Scientist: The target is a thioesterase from Actinomycetota: MSGQVRTTIGVRWADLDALGHVNNATFLTYLEEARDAFMRQTLGDVFLDMVIVRIEIDYRAEIPAGTSNVEVTCALESIGTSSIRTREQILLPDGTVAAEAMTVAVVRDREARTSRPWTDDERSALGSIDT
The starting antibody Fv, each chain numbered sequentially, is: VH: DVQLQQSGAELVRPGASVKLSCKASGYTSTTLVVHWVKQTPVHGLEWIGAIFIYSGFTAYSQKFKGKATKTADKSSSTAYMELRSLTSEDSAVYYCTIFTGSSLIAKYWGQGTLVTVSS VL: DIVMTQSPKSMSMSVGERVTLSCKASENVGNYLSWYQQKPEQSPKLLIYGASNRDTGVPDRFTGSGSATDFTLTLSSVQAEDLADYYCGQMGFMKGTFGAGTKLELK

Co-folded model of the target and the binder:
């Protein structure tokens, strides 16, 4: 019951700043890919009702030009009443942690467009990956 | 329009080194990145690596690490590539190219430099 | 590394025929796909960028299509000046890669 997603992301020339490093704003795009994969795998169509409300990120190393790929991970940290907290990382090919983040996402009622509590089934599904 | 002028053809002996140049003109961007591409009949077009002219930062294809060294002179907007320990497999046409616009597409190409390694 | 596979390796044509060239990427490259024409002793010339956008001055008979992994260059009516080598390539990702080319020849 692994709740962790691990995604390989190709570094693009468009991702680089003038100094030859991945732009710090682009790190959030990389994290989003793994987070989206995690939510889609875990929550199915409910993923479309999720909204990010907080991201805390620590930049630990640069991703220099010439890096072909990075590995991005996303794992469940905790479950709130209408939210989840995920722990996320970007890893260089040599295993170096380039960034760490903690993200809070809330589930919304699609029609009312306001946050809502998890259903019993959703909470059970989220709890089943918490080991 | 951007123009890329490359140095002239080289006839060299095995084991020697050669330094190729690519001078960019007509550009307006401070983020000039020069890419080097090798062409042979056997392998077609092969990317060697790139250099950011103004920062000096470089990237290399794994195949060409140790064979090629890239430098730049930002005051003249000139990229250089030195090929060392030449063998017959290094005989090729070498192009420089740069990306254009926000799409980062290799639109402008130098005329190519023929390097012939013969004994 | 992203492998670009072109087919056919060569094709013999009569002027006026419709031609379709194929390029397949081993990984999803989105629309970071360009097509180049190269004539003997000349540099590659950009034809199509972003999979489907013609560069300035490229005739309407050249059409690029596809996305992700499967891409096509179509010439609706081949002209004598179109006889050349055609390469697809991606330089959107760090290690730029090119196909081996398709030679377009006169029958």
């Amino acid at each position: 019951m692994s709740g962790q997603v691990r995604t390989t992301i190709g570094v693009r020339w468009a991702d680089l700043d003038a100094l030859g490093h991945v732009n710090n704003a682009t790190f959030l795009t990389y994290l989003e890919e793994a987070r989206d994969a995690f939510m889609r795998q875990t929550l199915g169509d409910v993923f479309l009702d999720m909204v990010i409300v907080r991201i805390e990120i620590d930049y630990r190393a640069e991703i220099p030009a010439g890096t072909s790929n990075v590995e991005v991970t996303c794992a469940l940290e905790s479950i709130g009443t209408s939210s989840i907290r995920t722990r996320e990382q970007i890893l260089l090919p040599d295993g170096t942690v380039a960034a760490e983040a903690m993200t809070v996402a809330v589930v919304r009622d699609r029609e009312a467009r306001t946050s809502r509590p998890w259903t019993d089934d959703e909470r059970s599904a989220l709890g089943s990956i918490d080991t | 329009d951007v123009q890329l002028q490359q140095s002239g053809a080289e006839l060299v002996r095995p084991g020697a080194s050669v330094k190729l140049s690519c001078k960019a003109s007509g550009y307006t961007s401070t983020t000039l990145v020069v890419h080097w591409v090798k062409q042979t009949p056997v392998h077609g077009l092969e990317w060697i690596g790139a250099i950011f002219i103004y920062s000096g930062f470089t990237a290399y294809s794994q195949k060409f690490k140790g064979k090629a060294t890239k430098t730049a002179d930002k005051s003249s907007s000139t990229a250089y590539m030195e090929l060392r320990s030449l063998t017959s497999e290094d005989s090729a046409v070498y192009y420089c190219t740069i990306f254009t616009g926000s799409s980062l597409i290799a639109k402008y190409w130098g005329q190519g430099t023929l390097v012939t390694v013969s004994s | 590394d992203i492998v670009m596979t072109q087919s056919p390796k060569s094709m013999s044509m009569s002027v006026g025929e419709r031609v379709t060239l194929s390029c397949k990427a081993s990984e999803n490259v989105g629309n970071y796909l360009s097509w180049y024409q190269q004539k003997p002793e000349q540099s590659p010339k950009l034809l199509i960028y972003g999979a489907s956008n013609r560069d300035t001055g490229v005739p309407d008979r050249f059409t690029g299509s596809g996305s992700a992994t499967d891409f096509t260059l179509t010439l609706s009516s081949v002209q004598a000046e179109d006889l050349a080598d055609y390469y697809c390539g991606q330089m959107g990702f760090m290690k730029g890669t090119f196909g081996a080319g398709t030679k377009l020849e006169l029958k």

Colleague: All structures and binding effects here are computed and would need confirming by experiment.

Scientist: Tell me plainly whether VH Val33Ile + VH Phe57Leu + VL Gly92Ser helps or harms. VH Val33 grazes target Trp13, VH Phe57 lies against target Gly20, and VL Gly92 hydrogen-bonds to target Trp13, backbone to backbone.

Colleague: It harms predicted binding. No reliable pose emerges, and no single edit can be blamed. The starting design remains our template.

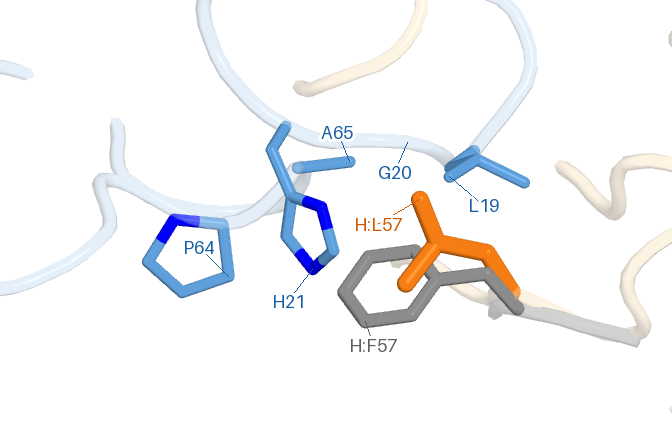
VH Phe57Leu overlaid on the template's pose, old side chain gray and new orange, with target residues including Leu19, Gly20 and Ala65 in blue. The close-ups each come from a single predicted structure, whose polar contacts are dashed; the discussion ignores those that don't recur across predictions.

Scientist: What is the impact of VH His35Gly + VH Ala50Ser + VL Gly92Ala? All three original residues contact target Trp13.

Colleague: Predicted binding strength decreases, and the pose is uncertain. Removing a ring and adding a hydroxyl may make a poorer pocket for that tryptophan.

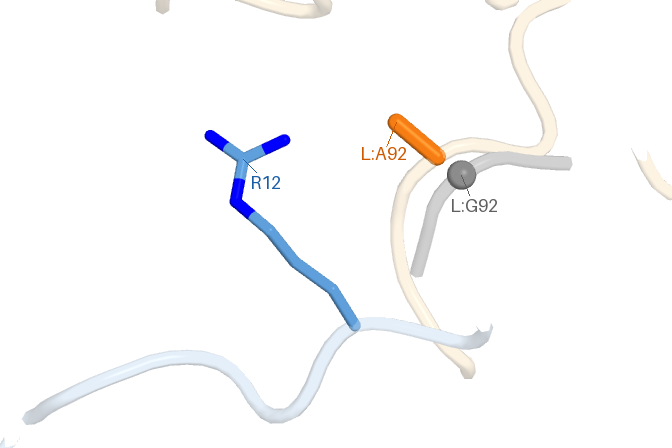
VL Gly92Ala near target Arg12.

Scientist: Before I order VL Phe93Tyr + VL Met94Ile, does it hurt? Both hydrogen-bond to target Trp13 through the backbone. VL Phe93 touches target Gly10 and Arg12, while VL Met94 touches target Val11 through Trp13, Leu16 and Gly66 through Ser68.

Colleague: No, it's predicted to help, and becomes the template. VL Tyr93 keeps the same contacts. VL Ile94 touches only target Val11, Trp13 and Leu16, but the backbone bonds survive, including one to target Val11. Perhaps branched isoleucine steadies that stretch.

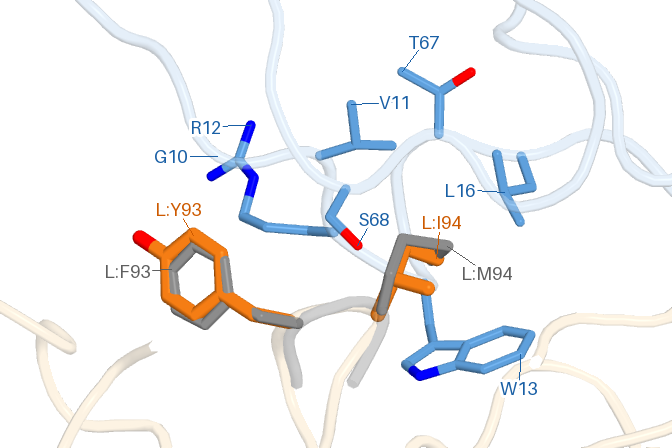
VL Phe93Tyr + VL Met94Ile beside target Gly10 through Trp13 and Leu16.

Scientist: Estimate the effect of VH Phe52Leu + VH Phe99Leu + VL Lys95Leu. VH Phe52 meets target Trp13, Leu16, Ala18 and Gly20, VH Phe99 meets target Trp13, and VL Lys95 brushes target Ser68.

Colleague: Predicted binding improves, so all three carry forward. VH Leu52 keeps only target Ala18, and the other two leucines find no stable partner. The contacts don't explain the gain.

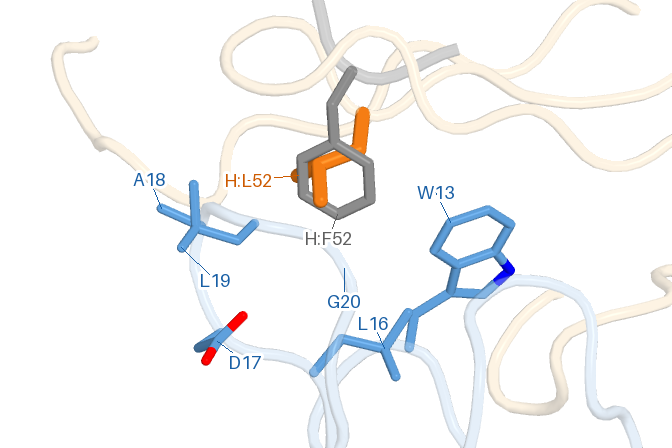
VH Phe52Leu near target Trp13, Leu16, Ala18 and Gly20.

Scientist: Does VH Thr31His + VH Ala50Leu + VH Tyr54Phe match, exceed or fall short of the template? The originals touch target Asp17, Trp13 and Ala18, respectively.

Colleague: It falls far short in predicted binding, with no dependable pose. Leucine at VH 50 could crowd target Trp13, though that edit isn't isolated.

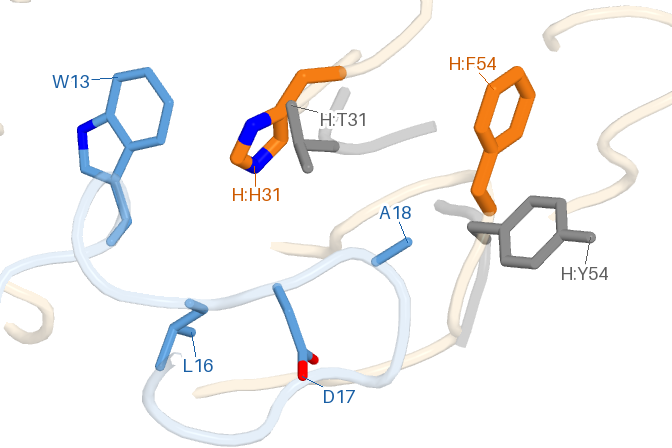
VH Thr31His + VH Tyr54Phe near target Asp17 and Ala18.

Scientist: Does VH Ser55Thr + VL Gly92Thr + VL Tyr93Gln help or harm? VH Ser55 touches target Leu19, while the VL pair bond to target Trp13 and the tyrosine covers target Gly10 and Arg12.

Colleague: It harms predicted binding badly, leaving the placement unresolved. Glutamine lacks a broad face to lay against arginine, but either threonine might also fit poorly.

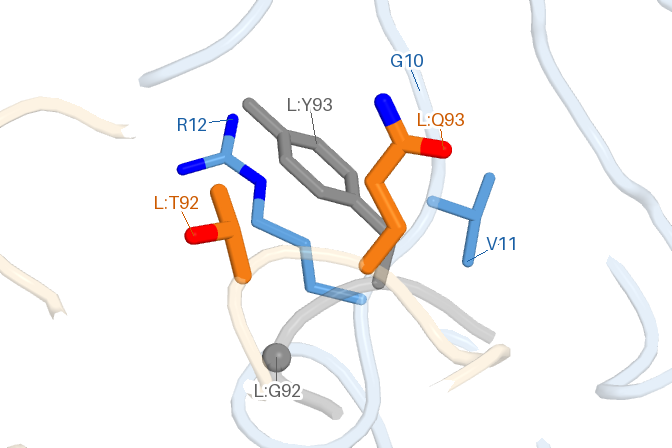
VL Gly92Thr + VL Tyr93Gln near target Gly10, Val11 and Arg12.

Scientist: What does VL Tyr32Ala + VL Tyr93Phe do to predicted binding strength? Both tyrosines rest against target Arg12.

Colleague: Predicted strength drops sharply, and no clear pose forms. The starting design accommodates phenylalanine at VL 93, so I suspect the lost ring at VL 32.

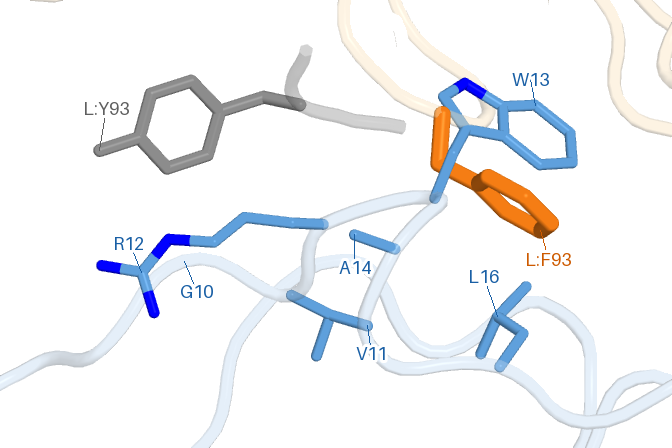
VL Tyr93Phe overlaid on the template's pose near target Gly10 through Trp13.

Scientist: Is ordering VH His35Leu + VH Tyr54Ile + VL Tyr93Trp expected to cost us binding? The originals contact target Trp13, Ala18, and Gly10 with Arg12, respectively.

Colleague: Yes, predicted binding suffers greatly, without a trustworthy pose. The VH 35 and VL 93 edits may both disturb the fit around target Arg12 and Trp13.

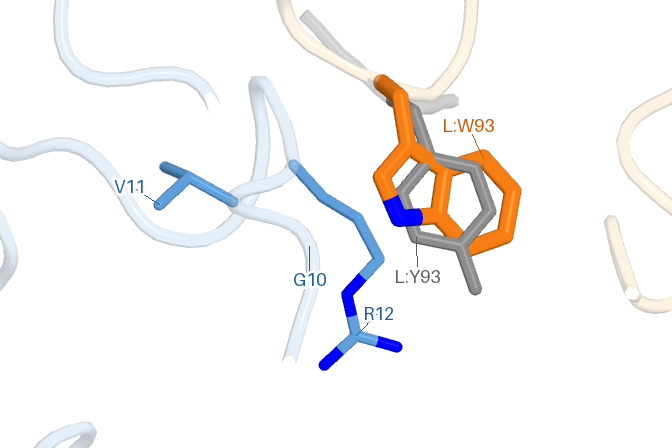
VL Tyr93Trp near target Gly10, Val11 and Arg12.

Scientist: What's your estimate for VH Thr30Glu + VH Thr58Ser + VL Gly92Ser? VH Thr30 skims target Ala18, VH Thr58 has no regular partner, and VL Gly92 has its backbone bond to target Trp13.

Colleague: Binding is expected to improve, making this the template. Those contacts are unchanged, but VL Tyr32 gains a hydrogen bond to target Arg12, which may account for it. Serine at VL 92, part of the first trial's loss, is tolerated in this setting.

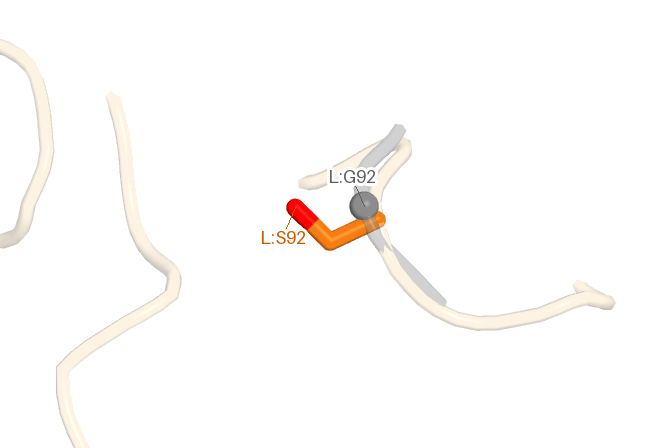
VL Gly92Ser, with no target residue close enough to draw.

Scientist: How does VL Gly30Lys compare with the template? The glycine makes no lasting target contact.

Colleague: It exceeds the template's predicted binding and carries forward. The lysine forms a salt bridge with target Glu33. As the only edit it earns the credit, probably by reaching an opposite charge that glycine cannot.

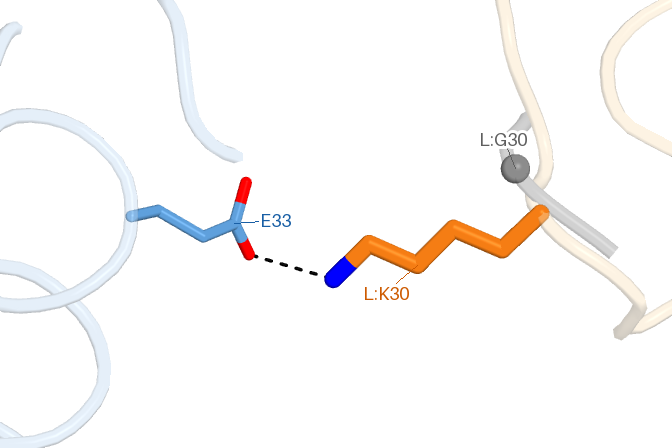
VL Gly30Lys with target Glu33.

Scientist: Plainly, does VH Phe57Met + VL Leu95Ser help or harm? VH Phe57 now touches target Trp13, Leu16, Ala65 and Gly66, and VL Leu95 touches target Ser68.

Colleague: It does serious harm to predicted binding, and the pose becomes unreliable. Either edit could disrupt the packing along the target's Ala65 to Ser68 loop.

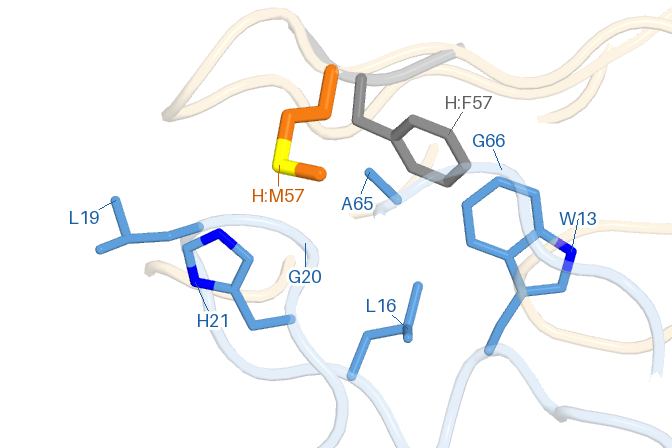
VH Phe57Met overlaid on the template's pose near target Trp13, Leu16, Ala65 and Gly66.

Scientist: Identify the impact of VH Tyr54Glu + VL Ile94Met + VL Leu95Lys. VH Tyr54 contacts target Ala18 and Leu19, VL Ile94 target Val11, Trp13 and Leu16, and VL Leu95 target Ser68.

Colleague: Computed binding strength falls steeply, with no settled pose. Glutamate may be unwelcome beside nonpolar residues and near target Asp17. The VL edits also undo parts of earlier gains.

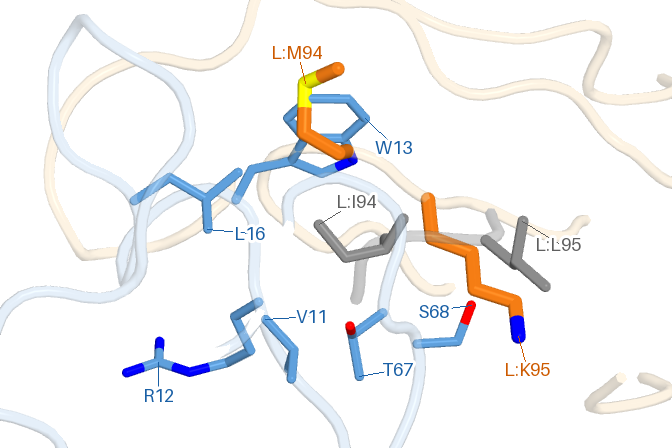
VL Ile94Met + VL Leu95Lys overlaid on the template's pose near target Val11, Trp13, Leu16 and Ser68.

Scientist: Before I order VH Thr31Lys + VL Ser92Gln + VL Tyr93Met, does it hurt? VH Thr31 grazes target Leu16 through Ala18. The VL pair bond to target Trp13, and the ring covers target Gly10 and Arg12.

Colleague: Yes, predicted binding suffers. VH Lys31 makes only glancing contacts. The backbone bonds persist, but VL Met93 loses target Gly10 and Arg12, suggesting the ring contributes.

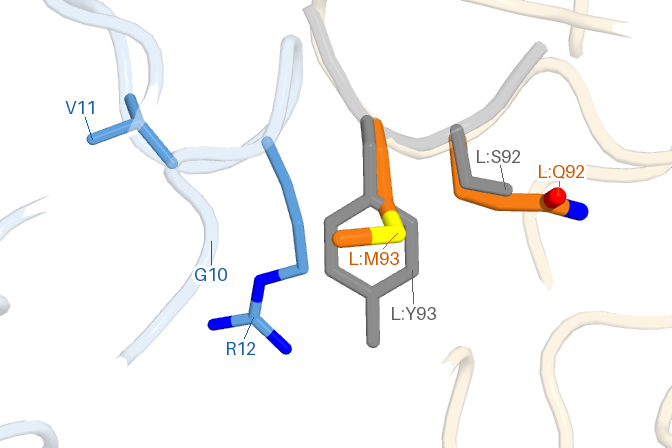
VL Ser92Gln + VL Tyr93Met near target Gly10, Val11 and Arg12.

Scientist: Estimate the effect of VH Leu52Met + VH Tyr54Ala + VH Phe57Ala. The leucine touches target Ala18, the tyrosine target Ala18 and Leu19, and the phenylalanine target Trp13, Leu16, Ala65 and Gly66.

Colleague: It's predicted to improve binding and becomes the template. VH Met52 reaches target Leu16 as well as Ala18, while both alanines make only light contact. Removing the rings may give methionine room. Neither ring is essential here, so their loss alone may not explain the earlier setbacks.

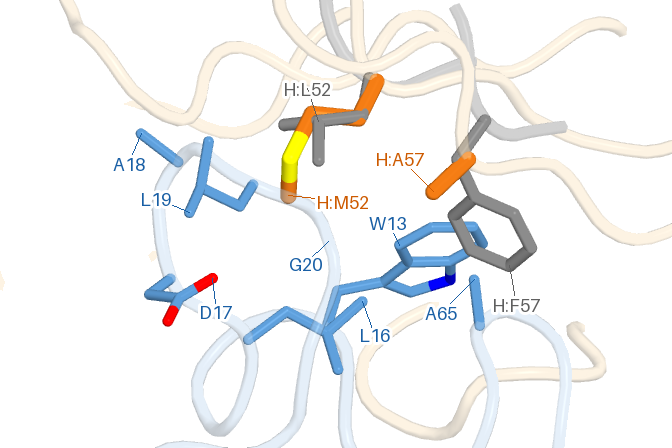
VH Leu52Met + VH Phe57Ala near target Trp13, Leu16, Ala18 and Ala65.

Scientist: Does VL Tyr93Trp alone retain, exceed or fall short of the template's predicted binding? The tyrosine still covers target Gly10 and Arg12, with its backbone bonded to target Trp13.

Colleague: It's predicted to fall far short, with no credible pose. The larger double ring probably doesn't fit, which could also explain the earlier loss involving this edit.

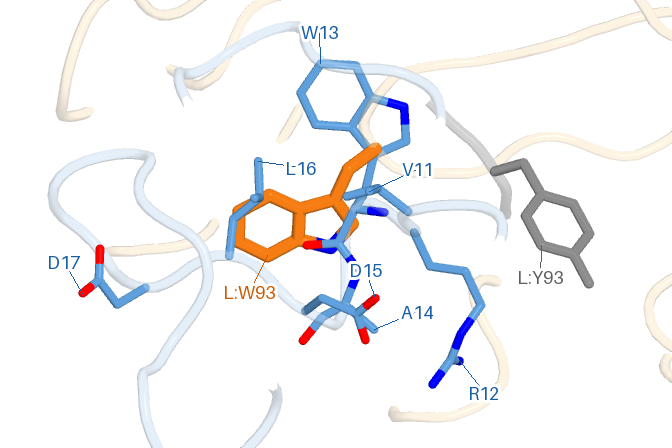
VL Tyr93Trp overlaid on the template's pose near target Val11, Arg12 and Trp13.

Scientist: Which design is best overall, and what does this target want?

Colleague: The template carrying VH Met52, Ala54 and Ala57 has a confidently modelled interface and far better predicted binding than the start: VH: DVQLQQSGAELVRPGASVKLSCKASGYTSETLVVHWVKQTPVHGLEWIGAIMIASGASAYSQKFKGKATKTADKSSSTAYMELRSLTSEDSAVYYCTILTGSSLIAKYWGQGTLVTVSS VL: DIVMTQSPKSMSMSVGERVTLSCKASENVKNYLSWYQQKPEQSPKLLIYGASNRDTGVPDRFTGSGSATDFTLTLSSVQAEDLADYYCGQMSYILGTFGAGTKLELK

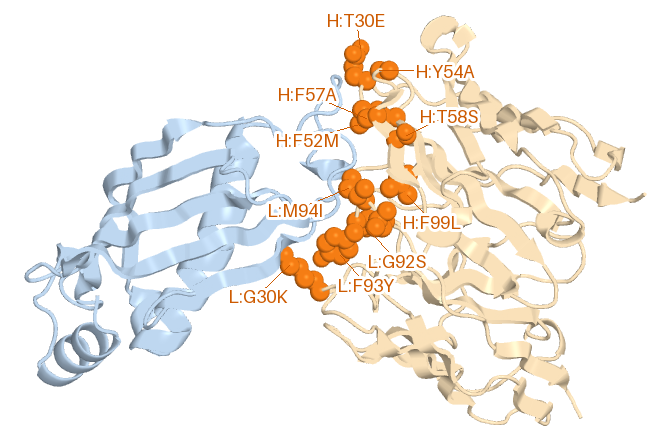
The final complex, target pale blue and binder pale orange, with side chains that differ from the start as orange spheres.

Colleague: The predictions favor enclosing target Trp13 with VH Val33, His35, Ala50 and Ala59, while the backbone of VL 92 through 94 hydrogen-bonds to target Val11 and Trp13. They favor tyrosines at VL 32 and 93 against target Arg12, and lysine at VL 30 opposite target Glu33. With support only from combined edits, they also favor serine at VL 92, isoleucine and leucine at VL 94 and 95, and methionine at VH 52 against target Leu16 and Ala18, with small side chains at VH 54 and 57.

The clearest thing to avoid is tryptophan at VL 93. More tentatively, the predictions discourage removing either ring beside target Arg12, or altering VH His35 and Ala50 around target Trp13.